Mutating a minibinder against a carbonic anhydrase

The target was carbonic anhydrase from a Chloroflexota bacterium.

Target sequence: MTTSAEMGTGQSPIDISDWAASDAHAPMFDYASNANRVERAQGFVMFHFDRGSQLLLGDASYGLLQFHWHTPAEHTIEGDEFAAEVHFVHVNEDDQLLVVGTVYRLGEADEGLEQIIAATPPAGEEGDVVPRLSAAYHVPDSDDFFHYVGSLTAAPFSEPVQWYVARTIRTISQRQVEQLEMLAGGANARPLQDLNQRTILCVGCAI

Starting binder sequence: MDKYQELLKYYENEPGISEEMRALFKNAYRNVDRLKSMSKEIKAKLRKEIKEDLDNLDPKDVQQKRLLKILYDIFS

Predicted starting complex, target first:
């Protein structure tokens, strides 16, 4: 994949626009593992997963580590802003990172997010709870994805990260946005970063 | 091996390290020379963001604190 010419110029999130269709592999999901722990970190809440869930890119495999959320969403698409974004973080056998993002616009309540809200313990009680949440019911499915090379959106802002942002936009209710934001201790979206000379592809996209 | 690579490799191999933290230390280790060579402007931007995170980090997040301090020094 294309790498940044200089570290620190390939940061995330970005505005996703001016993308090109590609016949490169779209991610396929084989999620089956259970969450085993909730962790609160600087400004976000992570659900960590047992081994057994992976993302496939052709023959390559990336194991699911955790997911977390941002309110508001971090990526914009064609300049449009979204109410929330969930990130599914994966790693391969060489410890290389891949993140799938799903974005939500205000609308009807999302059942999967309701389950996540219900499974999130109050701050300070994370060690008292084994979350009742299977990755199998939270697959970030889409027919197509925007793909680019970016970074983690929180410290240490590591590069490179292979990003796939689902083109399917889901809905979230205003109440759910408020609950996710409260559970994470406030709004936690990183500002947009310059695209610089990176290419954005759409994989799985019809021409 | 330079001093940052030695520290990053040491912490990458610490018993009990999480899979995610190992990946983050390994990423930094692989990229020490590139991180040092970043422009002054990019280093300053990233250093500021890291400082804000360090100031707000829970003291018990020892591994993340170690990684962020090493990166801060590289960018200084």
């Amino acid at each position: 994949m294309t790498t940044s010419a200089e570290m620190g110029t390939g940061q995330s999130p970005i505005d996703i626009s001016d993308w090109a269709a590609s016949d490169a592999h779209a991610p396929m999901f084989d999620y089956a593992s259970n969450a085993n722990r909730v962790e609160r970190a600087q400004g976000f809440v992570m659900f960590h997963f047992d081994r057994g869930s992976q993302l496939l890119l052709g023959d390559a495999s990336y194991g699911l580590l955790q997911f977390h959320w941002h309110t508001p969403a971090e990526h914009t698409i064609e300049g449009d802003e979204f109410a929330a974004e969930v990130h599914f973080v994966h790693v391969n056998e060489d410890d290389q990172l891949l993140v799938v993002g799903t974005v939500y616009r205000l609308g009807e309540a999302d059942e999967g997010l309701e389950q996540i809200i219900a499974a999130t313990p109050p701050a300070g009680e994370e060690g008292d709870v084994v979350p009742r949440l299977s990755a199998a019911y939270h697959v970030p499915d889409s027919d197509d994805f925007f793909h680019y090379v970016g970074s983690l959106t929180a410290a240490p802002f590591s590069e490179p990260v292979q990003w796939y942002v689902a083109r399917t936009i889901r809905t979230i209710s205003q109440r759910q946005v408020e609950q996710l934001e409260m559970l994470a201790g406030g709004a936690n979206a990183r500002p947009l970063q310059d695209l610089n000379q990176r290419t954005i592809l759409c994989v799985g996209c019809a021409i | 091996m330079d001093k940052y690579q030695e520290l990053l490799k040491y912490y990458e191999n610490e018993p009990g390290i999480s899979e995610e933290m190992r990946a983050l230390f390994k990423n930094a280790y692989r990229n020490v020379d590139r991180l040092k060579s970043m422009s002054k402007e990019i280093k300053a931007k990233l250093r500021k963001e890291i400082k804000e995170d360090l100031d707000n980090l829970d003291p018990k997040d020892v591994q993340q604190k170690r990684l962020l301090k090493i990166l801060y020094d590289i960018f200084s």

All structures and outcomes below were predicted rather than measured, and real binding may differ.

With Asn31Met + Met38Val in the binder, predicted binding went down. Asn31 in helix 2 and Met38 in the following loop had both rested against target Met7. The variant could not be placed reliably, so a poorer fit around that methionine was only a possible cause. The starting design remained the current lead.

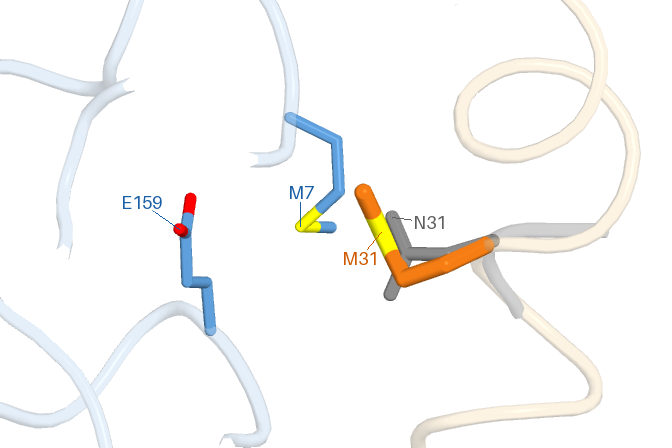
Asn31Met is overlaid on the earlier pose near target Met7 and Glu159, with the old side chain gray, the new one orange and target residues blue. Each close-up shows one of several predicted models, with close polar atoms joined by dashes; the text goes by what most predictions agree on, which may be fewer bonds.

The outcome of Arg34Val + Leu35Ile + Ile42His was a predicted loss of binding. Binder Arg34 and Leu35 had also touched target Met7, while Ile42 in helix 3 had met target Gly8. The new contacts were uncertain, but two adjacent beta-branched residues may have suited helix 2 poorly.

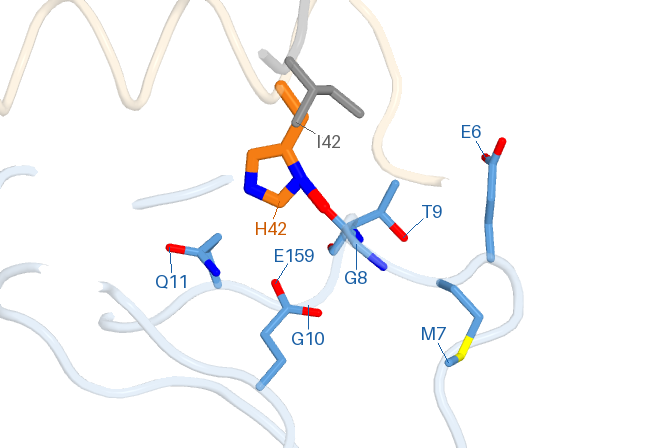
Ile42His is shown near target Met7, Gly8 and Thr9.

Binding with Glu19Asp + Lys45Tyr + Ile50Trp was predicted to worsen. Binder Glu19 had formed a salt bridge with target Arg51, Lys45 had hydrogen-bonded to target Gln193, and Ile50 had grazed target Phe157. No dependable pose emerged to distinguish the effects of a shorter acid, a lost amine and a bulky indole.

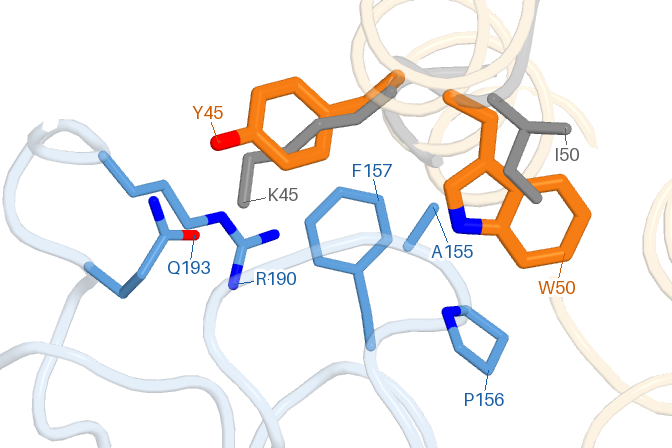
Lys45Tyr + Ile50Trp is overlaid on the earlier pose near target Phe157, Arg190 and Gln193.

Next, Glu49Tyr was examined. Predicted binding was diminished by it. This helix 3 glutamate had lain against target Phe157 and paired with target Arg190. The tyrosine's placement was unclear, but a neutral ring could not preserve the salt bridge, which probably mattered.

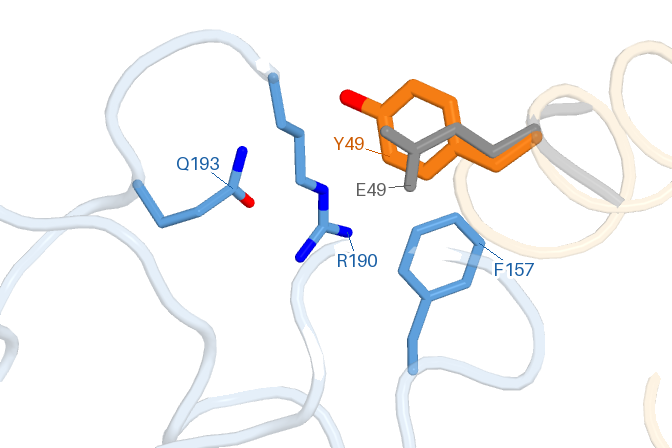
Glu49Tyr is overlaid on the earlier pose near target Phe157 and Arg190.

When Met38Tyr + Ser39Lys + Glu49Tyr was made, expected binding fell. In the binder's loop, Met38 had contacted target Met7 and Ser39 had only brushed target Glu6. The pose was unresolved, and the loop mutations apparently failed to make up for removing the acid at position 49.

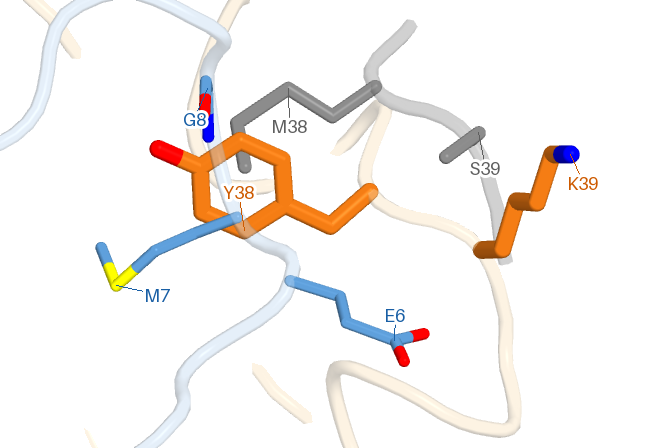
Met38Tyr + Ser39Lys is shown near target Glu6, Met7 and Gly8.

The result of Arg30Ser + Asn31Ile was weaker computed binding. Binder Arg30 had hydrogen-bonded to the backbone of target Asp94, and Asn31 had touched target Met7. Serine was probably too short for that bond, although no trustworthy structure was available and either mutation could have contributed.

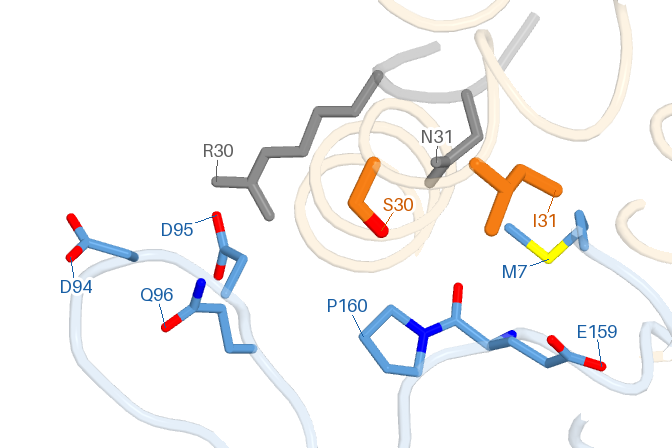
Arg30Ser + Asn31Ile is overlaid on the earlier pose near target Met7 and Asp94.

Binding with Arg30Lys alone also worsened in the prediction, leaving no clear pose. Since lysine kept the positive charge, the bond to the backbone of target Asp94 may have depended on arginine's reach and its flat guanidinium group.

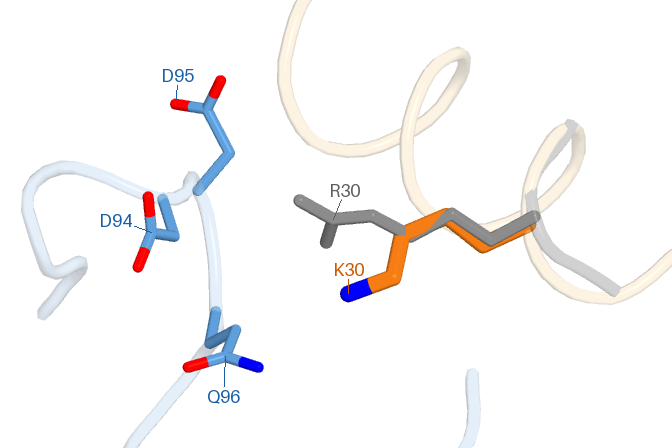
Arg30Lys is overlaid on the earlier pose near target Asp94, Asp95 and Gln96.

Ile42Glu was then examined, and it reduced predicted binding. The binder's isoleucine had sat against target Gly8. Exchanging a nonpolar contact for a charge may have carried a cost in this setting, though the glutamate could not be located with confidence. The starting design was still the current lead.

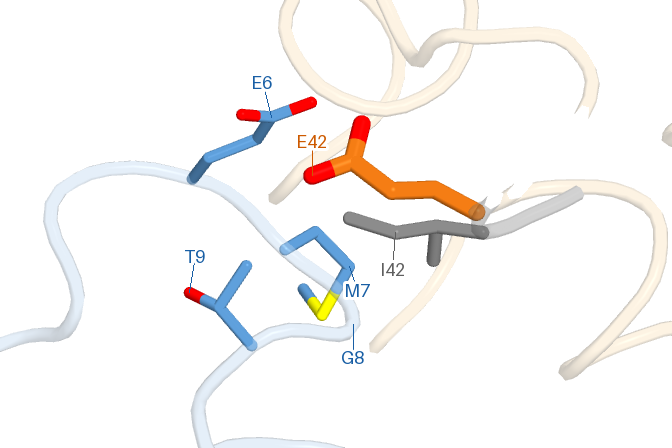
Ile42Glu is overlaid on the earlier pose near target Glu6, Gly8 and Thr9.

With Asn27Met in helix 2, predicted binding went up. The asparagine had hydrogen-bonded to the backbone of target Glu159, whereas methionine lay against target Leu97, Leu152, Ser158 and Glu159. The binder shifted, bringing its Ala23 onto target Leu97 but losing contacts that included the Arg30 bond to target Asp94. Broader nonpolar contact may have outweighed those losses in this particular sequence. The variant became the current lead.

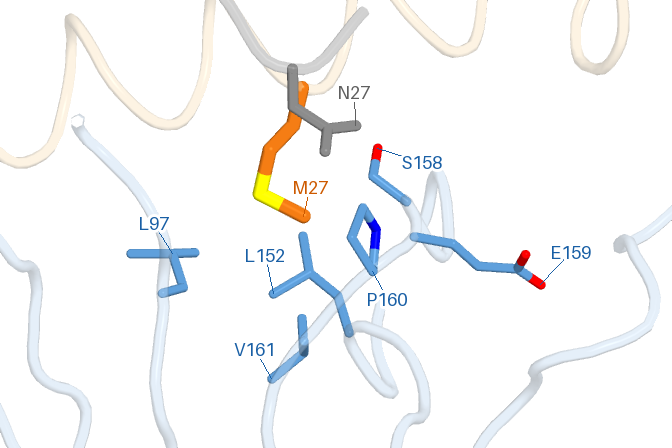
Asn27Met is shown near target Leu97, Leu152, Ser158 and Glu159.

The outcome of Met27Gln + Arg34Asn was a large predicted loss of binding. In the current lead, Arg34 touched target Glu6 and Met7 and hydrogen-bonded to the target backbone at Met7, Pro156 and Phe157. Asparagine probably could not span those loops, and glutamine at binder position 27 may have suited the nearby target leucines less well. No reliable pose settled the matter.

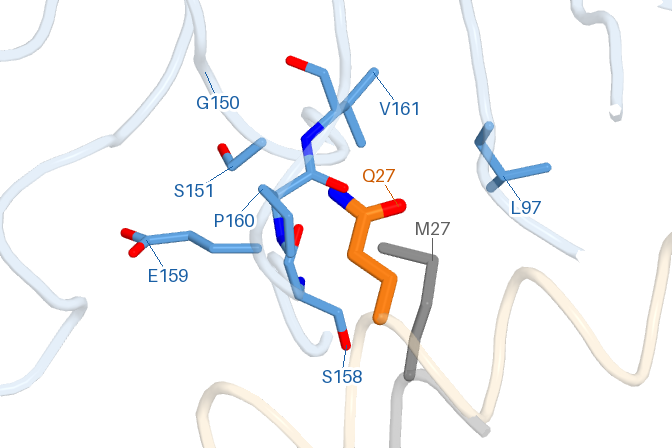
Met27Gln is overlaid on the earlier pose near target Leu97, Ser158 and Glu159.

Binding with Leu8Phe + Arg34Lys was predicted to improve. Binder position 8, in helix 1, had no lasting target contact before or after, and Lys34 kept contact with target Met7 without arginine's backbone bonds. The pose moved again: binder Leu24 gained target Leu152 and Pro156, Glu19 regained target Leu65, and Met27 left target Leu152. This reseating of helix 2 may have helped, but neither mutation could be credited alone. Both entered the current lead.

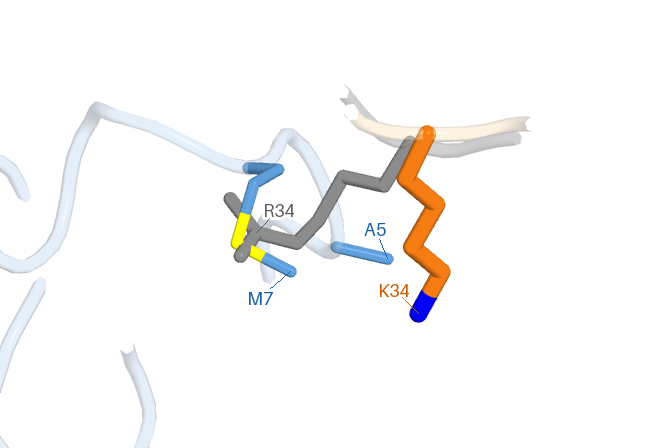
Arg34Lys is shown near target Ala5 and Met7, with the old binder laid onto the new pose.

Leu24Phe + Ile50Val was examined next. Expected binding was greatly diminished. Binder Leu24 had fitted against target Leu152 and Pro156, and Ile50 against target Phe157. The new geometry was uncertain, but a larger ring could have crowded one site while a shorter chain loosened the other.

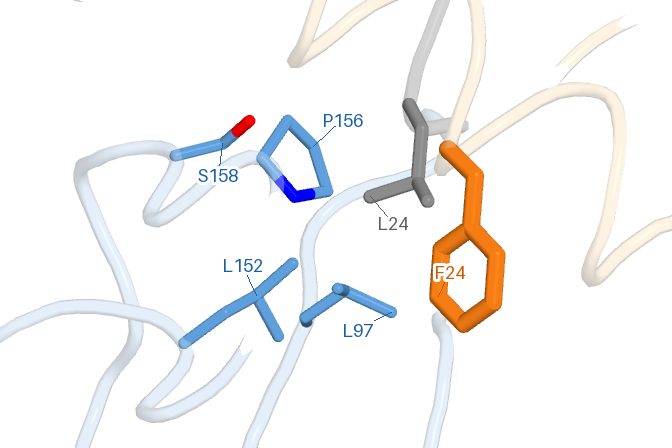
Leu24Phe is shown near target Leu97, Leu152 and Pro156.

When Leu46Lys was made in helix 3, computed binding dropped sharply. Leucine had pressed against target Phe157, while lysine only skimmed that ring and target Gly8 and Gln11. Binder Ile42, Lys45 and Ile50 also lost contacts with target Gly8, Gln193 and Phe157, respectively. A charge at this hydrophobic spot seemed to loosen the surrounding helix face.

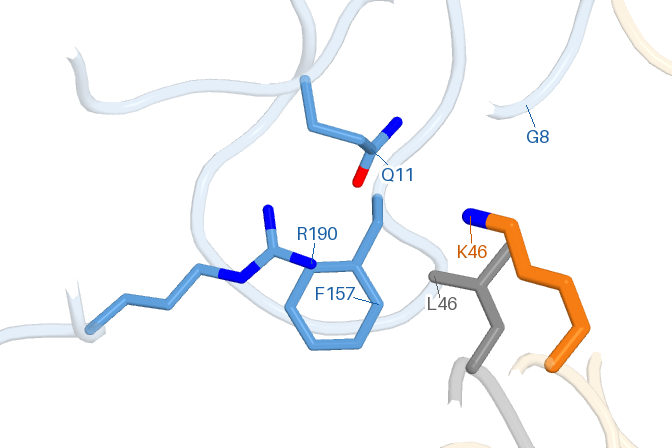
Leu46Lys is shown near target Gly8, Gln11 and Phe157.

The result of Glu49Arg was a steep loss of predicted binding. The binder's acid had paired with target Arg190, so reversing its charge probably turned attraction into repulsion. Although the variant had no credible pose, the tyrosine trials pointed to the same need for a negative charge.

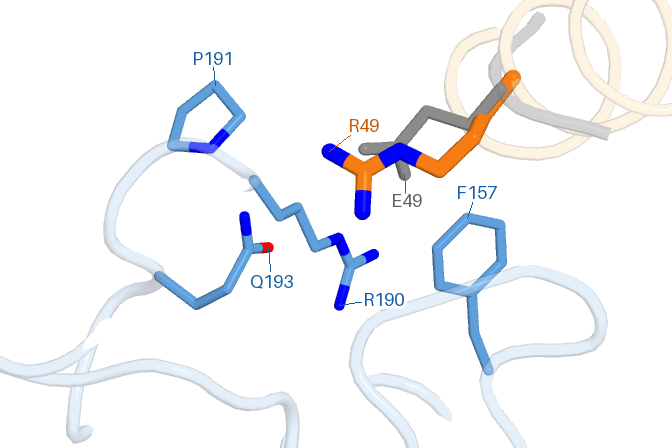
Glu49Arg is overlaid on the earlier pose near target Phe157 and Arg190.

Binding with Met27Asn improved greatly in the prediction. Methionine had touched target Leu97, Ser158, Glu159 and Pro160. Asparagine restored the hydrogen bond to the backbone of target Glu159, while binder Leu24 lost contact with target Leu152. The preference at position 27 had thus reversed once Leu8Phe + Arg34Lys was present. Perhaps that pair positioned the helix better for the polar bond, but the contacts did not establish why. This variant became the current lead.

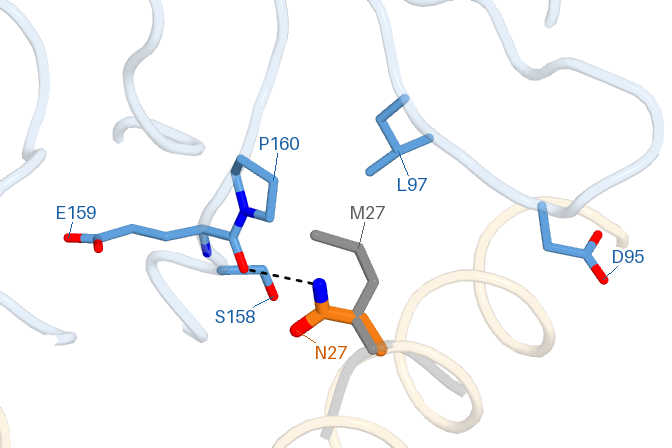
Met27Asn is shown near target Leu97, Ser158, Glu159 and Pro160.

Here Glu12Met + Ile42Glu + Asp53Ala was examined. Predicted binding was enhanced by it. Binder position 12 made no consistent target contact in either form, and position 42 exchanged target Glu6 for Thr9 while keeping target Gly8. Ala53 gave up the aspartate's hydrogen bonds to target Gln42 and the backbone of target Ala155, hardly reaching either residue. Elsewhere, binder Arg22 and Ala23 settled against target Asp95 and Leu97, respectively. Because Ile42Glu alone had hurt the starting design, its companions or the altered background may have made the difference. All three mutations joined the current lead.

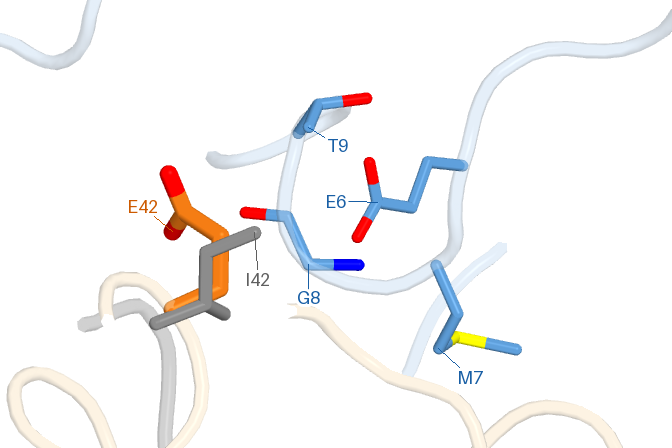
Ile42Glu is shown near target Glu6, Gly8 and Thr9.

With Lys26Arg + Arg30Glu + Lys34Phe, expected binding fell steeply. Binder Lys26 had formed a salt bridge with target Asp95, Arg30 had bonded to the backbone of target Asp94, and Lys34 had touched target Met7. A glutamate facing that acidic target loop was a plausible culprit, but the pose was undetermined and the mutations were not separated.

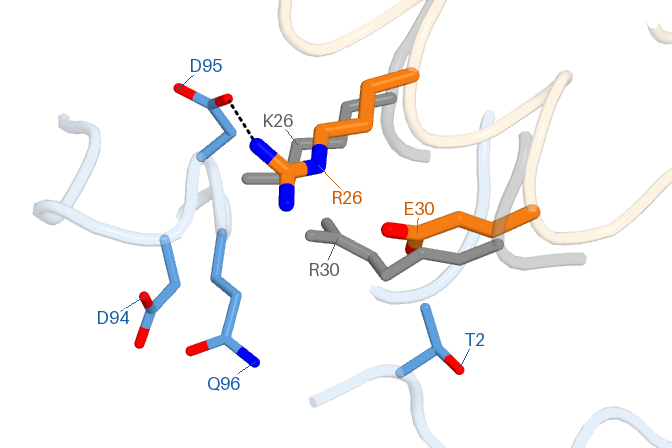
Lys26Arg + Arg30Glu is shown near target Asp94, Asp95 and Gln96.

The outcome of Glu42Ile + Leu46Phe was no real change in predicted binding. Binder Ile42 touched target Glu6 and Gly8 in place of Gly8 and Thr9. Phe46 met target Gly8 and Gln11 rather than Phe157, and binder Gln64 lost its bond to the backbone of target Ala155. Gains and losses may have cancelled, and the current lead was kept.

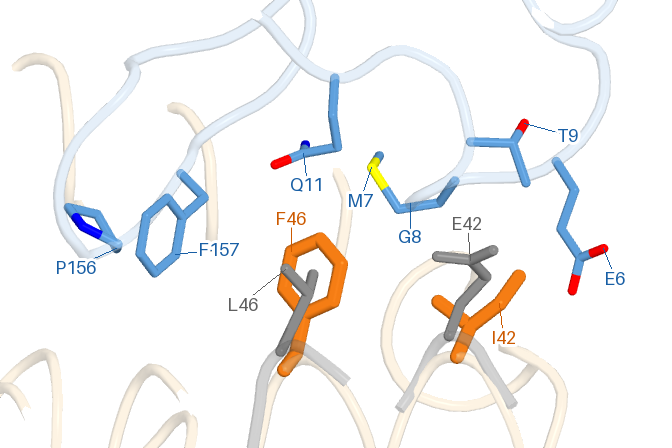
Glu42Ile + Leu46Phe is shown near target Gly8, Gln11 and Phe157.

The best design overall carried Leu8Phe + Glu12Met + Arg34Lys + Ile42Glu + Asp53Ala. It had a confidently modelled interface and was predicted to bind far better than the start.

Final binder sequence: MDKYQELFKYYMNEPGISEEMRALFKNAYRNVDKLKSMSKEEKAKLRKEIKEALDNLDPKDVQQKRLLKILYDIFS

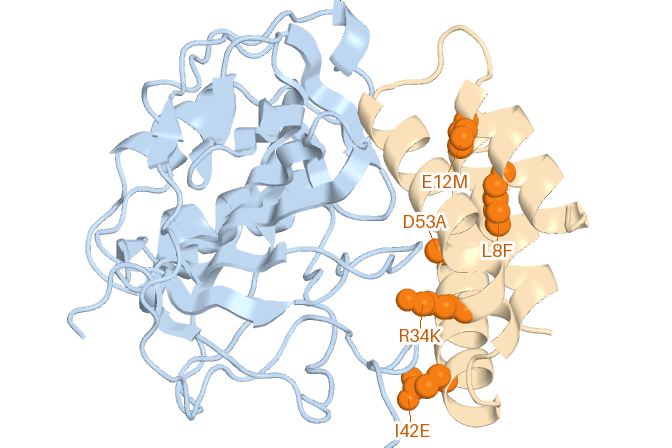
The whole final complex is shown with the target pale blue, the binder pale orange and side chains that differ from the start as orange spheres.

The predictions favored a binder that covered target Pro156 and Phe157 with nonpolar side chains: leucines at binder positions 24, 67, 68 and 71 on the proline, and Leu46 and Ile50 on the phenylalanine. Beside that patch, they favored Glu49 opposite target Arg190. Along helix 2, Arg30 was preferred for reaching the backbone of target Asp94, and Asn27 for the backbone of target Glu159 once Phe8 and Lys34 were present. The best design also kept basic Arg22 and Lys26 at target Asp95, acidic Glu19 at target Arg51, and binder residues 31, 34, 35 and 38 around target Met7.

The predictions disfavored lysine at binder position 46, tyrosine or arginine at 49, and even the conservative lysine at 30. Enlarging position 24 while trimming 50 also fared badly. Positions 27 and 42 gave different results alongside different mutations, so choices there were worth retesting whenever the rest of the binder changed.